Mutations in a nanobody designed against a peroxiredoxin

Target, a peroxiredoxin from Thermoproteaceae: MGERVGIVLASDDPERLYVAATYVATELAMGKEVVIFAAGRSVLALAGRGGAGGPYYEKMRELKVDWHSLLKASKPLGLKIVACETALRIYEVSPDELDKELVDAVSSMYTFLEEVGNGRVVAF

Starting nanobody, numbered sequentially along the chain: QVQLQESGGGLVQPGGSLRLSCAASGFGFRILVMSWVRQAPGEGREWVSSIIVGHGRTYYDDSVKGRFTIARDNVKNTLYLLMDSLKSDDTAVYYCTTLYEDIEIGGPKLVWGQGTQVTVSS

Here is the predicted structure of the unmutated complex.
């Protein structure tokens, strides 16, 4: 089962990132190949400048709801993460700031969609 | 909830072997992925190996390929790490970690065991 699934991330909201991370981990566990295209504010989260805070963040920490840990646990299973070049420029994030354990490359939406091919794409 | 208990660590000479075990217990869960992660003193955690439960596919860090074998006993719900040709660089606390789904509440969730010490020393 090597079906390809594409994921678009657009937010640095820790709740949305967590939902996306659970979807990604589950698809990998079901034998899918997963590629994430991190766009919008999500590049801030991948640079350690977002993905935290908000009205329920302390409760998430108490319950150990942690999108970062789920994504890190998913990388050895073949998860690929590419960061949107345009988002890096908008939010003034240097590629060197991106978490090297998570982000594999800087790329474009066009190249991401070519890689996903006929696979389904889900946005969070 | 899933609870993990590691065992089998100890002191061994270079070139020696050890078998680590991780028993998973609890009710109402489906284990998706089981992994070994290690941490040497003063360092970050380093992924070692994973097995995907559904189809048994295994993955290894390059530093342990050919020396370590991950295996799972589906009946006992127990994860093993067979460690051969141990080197001093393998000295670390070894953690079992599991990505699991609670059948009633959902998931996936990540849980860690308490760790077992492996020391490779002359």
């Amino acid at each position: 089962m090597g079906e390809r699934v594409g994921i678009v991330l657009a937010s640095d909201d820790p709740e949305r990132l967590y939902v996306a991370a659970t979807y990604v981990a589950t698809e990998l566990a079901m034998g899918k190949e997963v590629v994430i295209f991190a766009a919008g504010r999500s590049v801030l989260a991948l640079a350690g400048r977002g993905g935290a805070g908000g009205p329920y963040y302390e409760k998430m920490r108490e319950l150990k709801v942690d999108w970062h840990s789920l994504l890190k646990a998913s990388k050895p299973l073949g998860l690929k993460i590419v960061a949107c070049e345009t988002a890096l420029r908008i939010y003034e994030v240097s590629p060197d700031e991106l978490d090297k354990e998570l982000v594999d490359a800087v790329s474009s939406m066009y190249t991401f969609l070519e890689e996903v091919g006929n696979g389904r794409v889900v946005a969070f | 909830q899933v609870q993990l208990q590691e065992s089998g660590g100890g002191l061994v000479q270079p070139g020696g072997s050890l078998r680590l075990s991780c028993a998973a217990s609890g009710f109402g869960f489906r284990i998706l992925v089981m992994s070994w992660v290690r941490q040497a003193p003063g360092e970050g955690r380093e992924w070692v190996s994973s097995i995907i439960v559904g189809h048994g596919r295994t993955y290894y860090d390059d530093s342990v390929k050919g020396r370590f074998t991950i295996a799972r006993d589906n009946v006992k719900n127990t994860l093993y790490l067979l460690m051969d040709s141990l080197k001093s660089d393998d000295t670390a606390v070894y953690y079992c970690t599991t990505l699991y789904e609670d059948i009633e509440i959902g998931g996936p969730k990540l849980v860690w065991g308490q760790g077992t010490q492996v020391t490779v020393s002359s």

All complex structures, and the binding effects judged from them, were computed rather than measured.

Candidate 1. The Val33Lys variant was dropped, with far worse predicted binding than the starting design, which served as the baseline. Binder Val33, in CDR1, had rested against target Leu77, and with lysine there the nanobody could not be placed reliably. A long, charged side chain was probably a poor partner for that leucine.

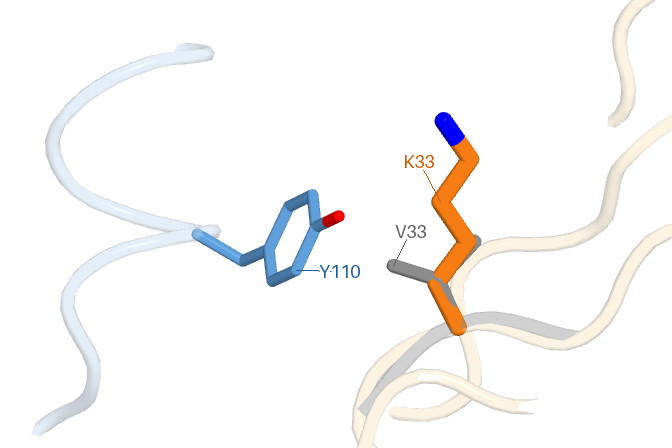
Val33Lys with target Tyr110, the old binder laid onto the new pose; the old side chain is gray, the new one orange and the target's residues blue. The close-ups each come from a single predicted structure, whose polar contacts are dashed; the text follows the consensus of the predictions, so the two can differ.

Candidate 2. Leu110Ala in the binder, when compared with the baseline, produced looser predicted binding. This CDR3 leucine had lain against Ser69, Leu70 and Ala73 on a target helix, whereas the alanine variant had no well-defined binding mode. Alanine was presumably too short to cover that largely nonpolar patch.

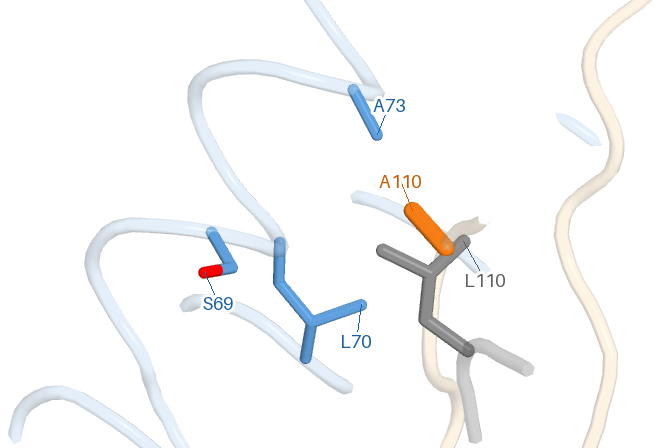
Leu110Ala with target Ser69, Leu70 and Ala73.

Candidate 3. The model suggested that Gly107Tyr left affinity for the target lower than before. Gly107, in CDR3, had only grazed target Thr22, and the tyrosine variant's placement was uncertain. An aromatic ring may have crowded the interface or disturbed a loop shape that glycine allowed.

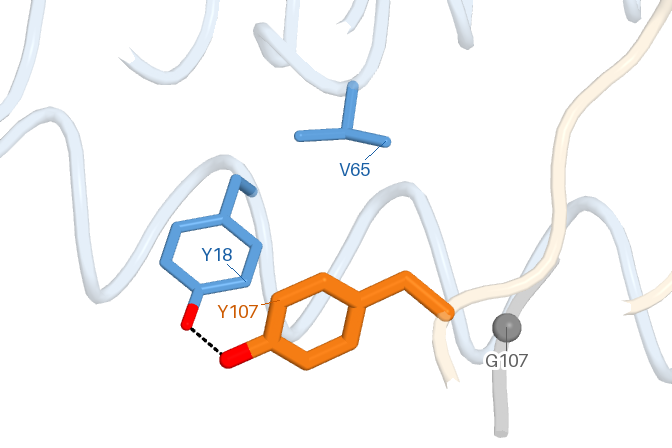
Gly107Tyr with target Tyr18 and Val65.

Candidate 4. What Val33Met did was reduce predicted binding. The valine's contact with target Leu77 gave way to a complex too uncertain to interpret. Because methionine is nonpolar, charge could not be the only difficulty at this CDR1 position, and the length it shares with lysine looked like a liability.

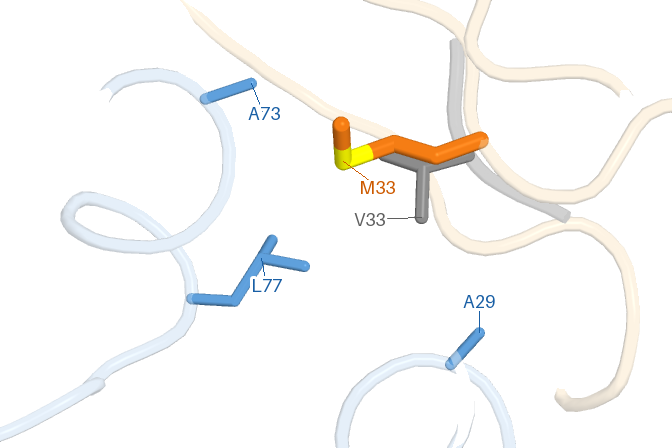
Val33Met with target Ala29, Ala73 and Leu77.

Candidate 5. The binder was modified through Gly107Arg, and its computed affinity fell. The glycine had made marginal contact with target Thr22, while no dependable contacts could be assigned to the arginine. Two chemically different large residues had now fared poorly here, suggesting limited room or a constraint on the CDR3 backbone.

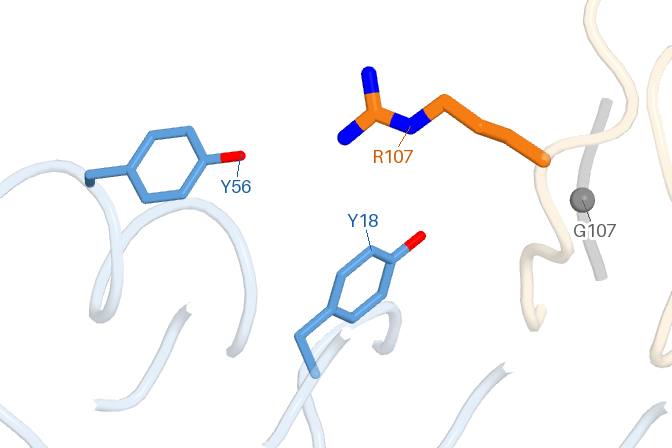
Gly107Arg with target Tyr18 and Tyr56.

Candidate 6. The mutation was Val33Ala, and the predicted verdict was destabilizing for binding. Alanine lacks the branched methyl groups that valine had offered to target Leu77, and the variant found no convincing position on the target. In this background, the interface may have depended on that packing.

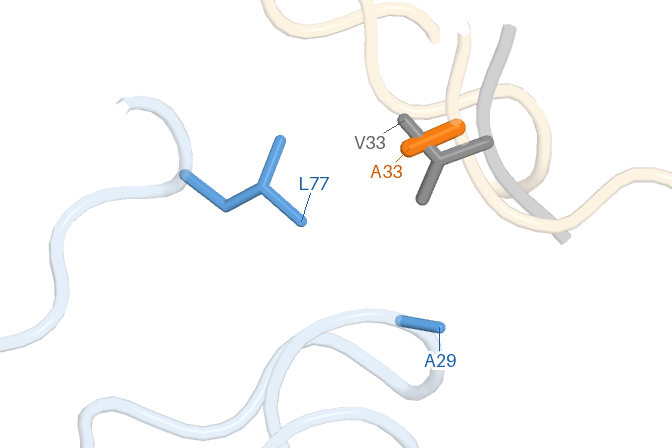
Val33Ala with target Ala29 and Leu77.

Candidate 7. The Ser50Lys variant was dropped, as it was expected to bind worse. Ser50, in CDR2, had just reached target Leu77, and the lysine left the arrangement of the complex in doubt. Fitting a longer side chain beside that leucine, and partly burying its charge, would plausibly be costly.

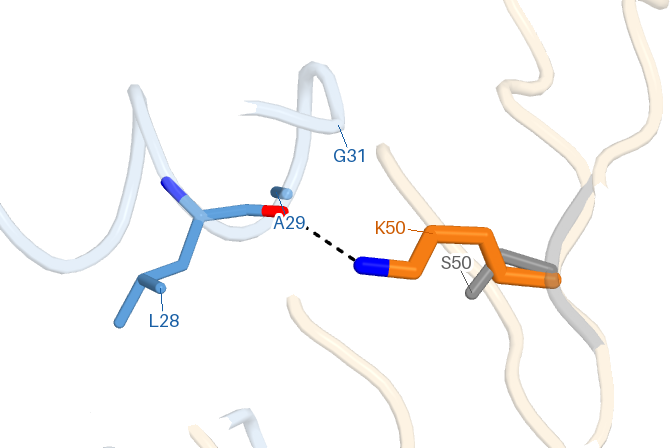
Ser50Lys with target Leu28, Ala29 and Gly31, the old binder laid onto the new pose.

Candidate 8. Leu32Ser + Leu110His, when compared with the baseline, produced looser modelled binding. Leu32 in CDR1 had covered target Ala29, and Leu110 in CDR3 had covered target Ser69, Leu70 and Ala73. With both made more polar, no trustworthy pose emerged. Lost hydrophobic packing was a likely cause, though the blame could not be divided between the mutations.

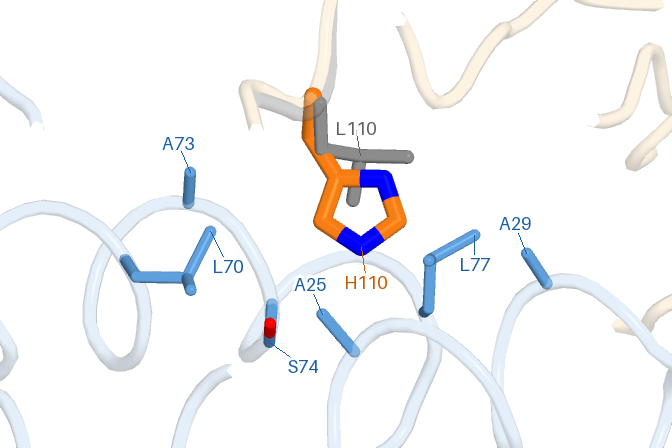
Leu110His with target residues including Leu70, Ala73 and Leu77, the old binder laid onto the new pose.

Candidate 9. The model suggested that Ser50Trp left affinity lower than before. The serine's light touch on target Leu77 was not replaced by any reliable contact. Since a large aromatic residue and a long charged one had both been unfavorable, size seemed the common problem at this CDR2 position. The starting design remained the baseline.

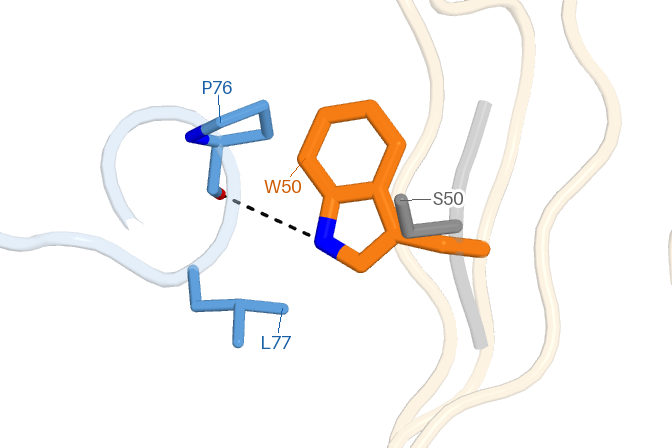
Ser50Trp with target Pro76 and Leu77.

Candidate 10. What His55Leu did was boost predicted binding, and it entered the baseline. The CDR2 histidine had skimmed target Gly31, while the leucine brushed Ala29, Met30 and Gly31, where a target helix ends. Binder Ile52 meanwhile stopped packing against target Leu77. A hydrophobic side chain may have suited the nonpolar helix end better, but such faint contacts did not fully explain the gain.

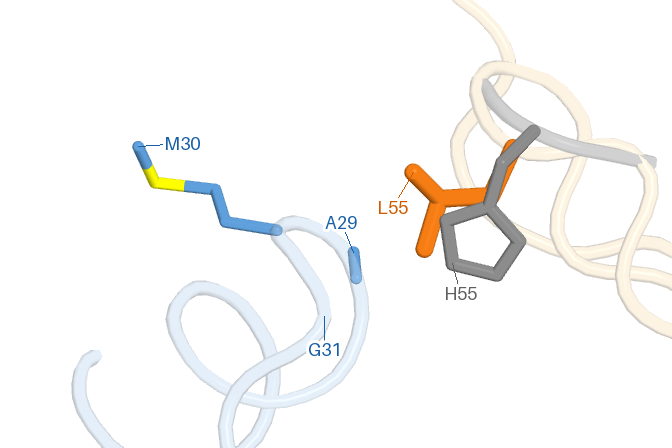
His55Leu with target Ala29, Met30 and Gly31.

Candidate 11. The binder was modified through Arg57Lys, and its predicted affinity held about steady. The CDR2 arginine had lightly touched target Gly31, and the lysine made no consistent contact. Exchanging one positive side chain for another at the rim apparently mattered little, and the baseline kept arginine.

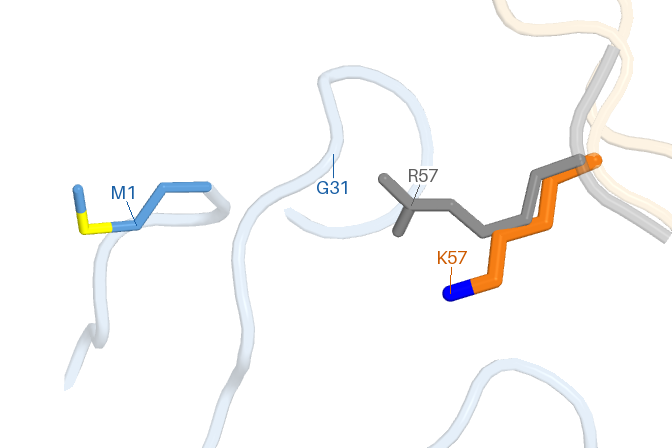
Arg57Lys with target Met1 and Gly31.

Candidate 12. The mutation was Pro108Ile, and the computed verdict was stabilizing for binding. The CDR3 proline had sat against target Thr22. Isoleucine kept that contact, reached target Leu70 and formed a hydrogen bond through its own backbone to target Tyr18. Elsewhere, binder Leu99 gained packing against target Ala73, while binder Leu32 eased away from target Ala29. Replacing proline frees the backbone and its amide, which, along with isoleucine's greater reach, may have seated the loop better. The mutation was carried forward.

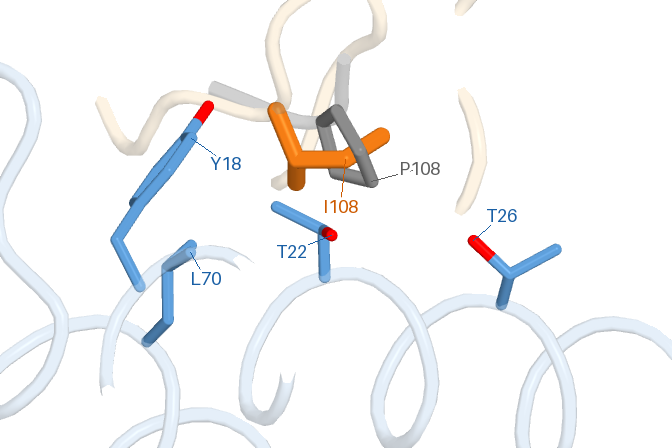
Pro108Ile with target Tyr18, Thr22, Thr26 and Leu70.

Candidate 13. The Leu32Tyr + Val33Thr variant was dropped for worse predicted binding. In CDR1, the tyrosine lay against target Thr26 and Ala29, where the leucine had only grazed Ala29. However, the threonine kept little of valine's contact with target Leu77, and binder Leu99 lost its packing against target Ala73. Those losses may have outweighed the new aromatic contact, though neither mutation was tested alone.

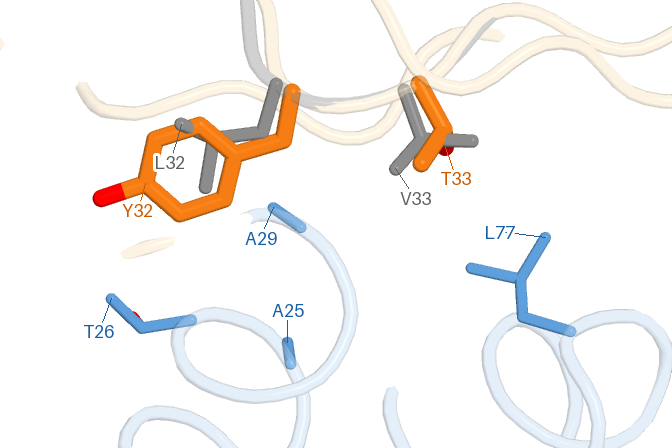
Leu32Tyr + Val33Thr with target Ala25, Thr26, Ala29 and Leu77.

Candidate 14. The model suggested that Val33Ala, now on the baseline carrying His55Leu + Pro108Ile, left affinity lower than before. Like valine, the alanine packed against target Leu77, and binder Leu32 regained its hold on target Ala29, but binder Leu99 no longer packed against target Ala73. The smaller residue may have let CDR1 settle closer at the expense of CDR3. The baseline kept valine.

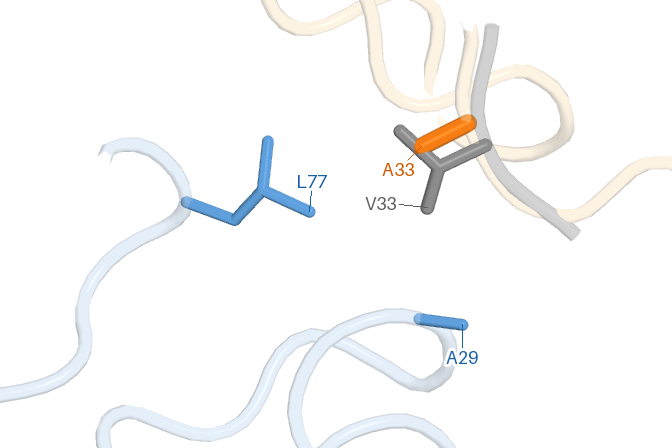
Val33Ala with target Ala29 and Leu77.

Candidate 15. Leu99Ile + Gly107Ala, when compared with the baseline, produced far tighter predicted binding, and both CDR3 mutations were kept. Leu99 had packed against target Ala73, whereas isoleucine engaged both Leu70 and Ala73. Gly107 had brushed target Tyr18, and alanine added a faint contact with target Val65. Isoleucine branches closer to the backbone and may have fitted the helix surface better, while alanine may have steadied the loop without the bulk of tyrosine or arginine. Neither could be credited separately.

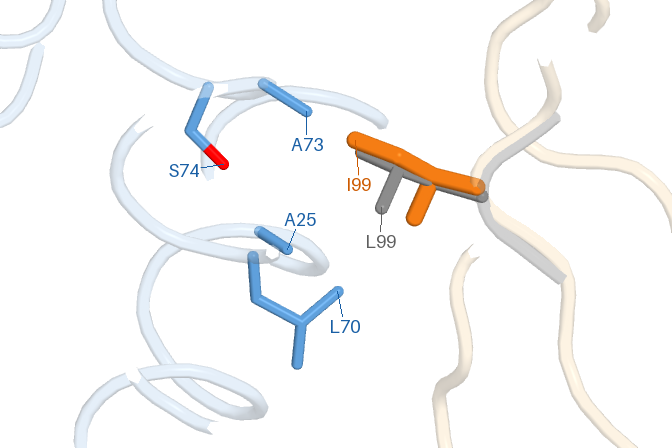
Leu99Ile with target Ala25, Leu70, Ala73 and Ser74.

Candidate 16. What Val33Ala did on this updated baseline was boost predicted binding, and it was carried forward. Alanine retained only a trace of valine's contact with target Leu77. In exchange, binder Leu32 packed against target Ala29, and binder Arg57 and Tyr59 formed hydrogen bonds to the backbones of target Gly31 and Leu77, respectively. Unlike in candidate 14, binder position 99 kept its packing. Perhaps the remodelled CDR3 now held well enough for a smaller residue to let CDR1 and CDR2 move closer without that penalty.

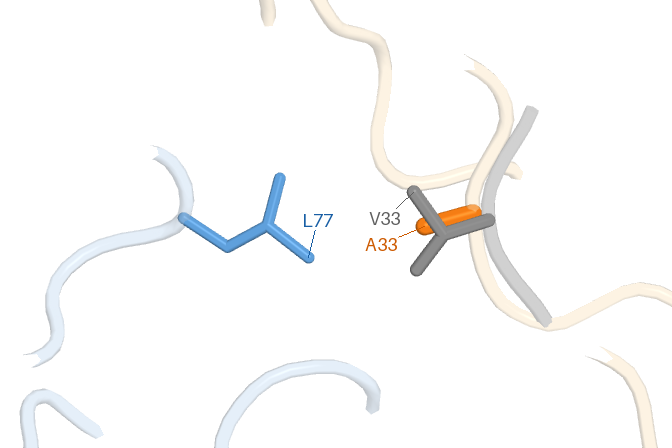
Val33Ala with target Leu77.

Candidate 17. The binder was modified through Ile99Asn, and its predicted affinity fell sharply. The CDR3 isoleucine had covered target Leu70 and Ala73, and with asparagine the complex had no credible arrangement. A polar amide probably could not replace that packing or find hydrogen-bond partners on those side chains. Isoleucine stayed.

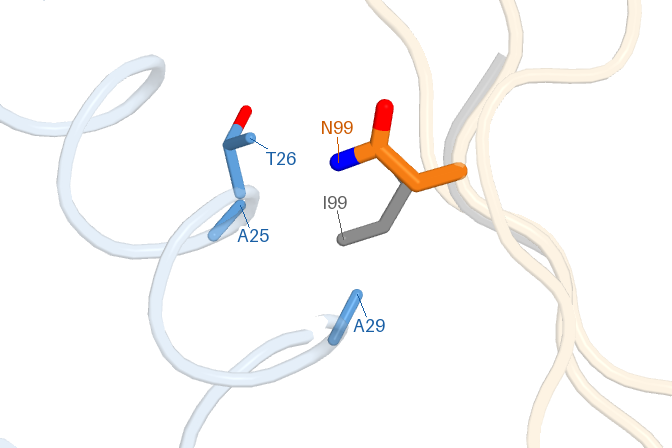
Ile99Asn with target Ala25, Thr26 and Ala29, the old binder laid onto the new pose.

The best design was candidate 16, carrying Val33Ala + His55Leu + Leu99Ile + Gly107Ala + Pro108Ile. Its interface was modelled with confidence, and its predicted binding was far better than that of the start.

Final nanobody sequence: QVQLQESGGGLVQPGGSLRLSCAASGFGFRILAMSWVRQAPGEGREWVSSIIVGLGRTYYDDSVKGRFTIARDNVKNTLYLLMDSLKSDDTAVYYCTTIYEDIEIGAIKLVWGQGTQVTVSS

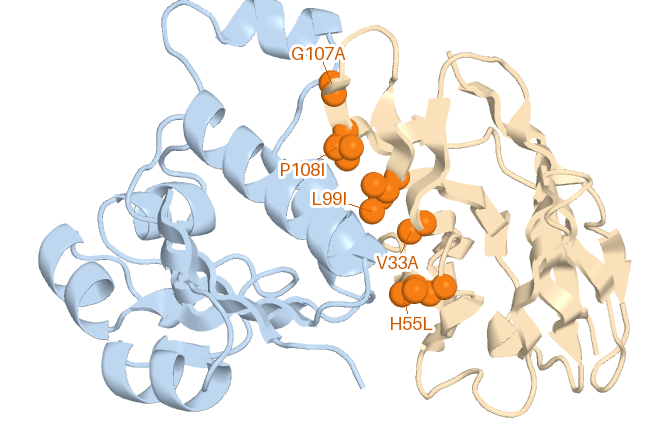
The whole final complex, with the target pale blue, the binder pale orange and the side chains that differ from the start as orange spheres.

Against this target, the predictions favored aliphatic CDR3 side chains on the helical surface: binder Ile99 on target Leu70 and Ala73, Ile108 on target Thr22 and Leu70, and Leu110 on target Ser69 and Ala73. Binder Leu32 and Ile52 covered target Ala29, with leucine preferred to histidine nearby at binder position 55. The aromatic framework residue Trp47 and CDR2 residue Tyr59 lay against target Pro76 and Leu77, respectively. Hydrogen bonds supplemented this packing, running from the binder's Ile108 backbone to target Tyr18, and from binder Arg57, Tyr59 and Lys109 to the backbones of target Gly31, Leu77 and Leu63.

The predictions also favored small residues at binder positions 33, 50 and 107. They disfavored long or bulky side chains at those sites, polar asparagine at 99 and shortening of Leu110. At binder position 33, alanine was preferred to valine only once Leu99Ile + Gly107Ala was present, so the favored size there depended on the rest of the interface.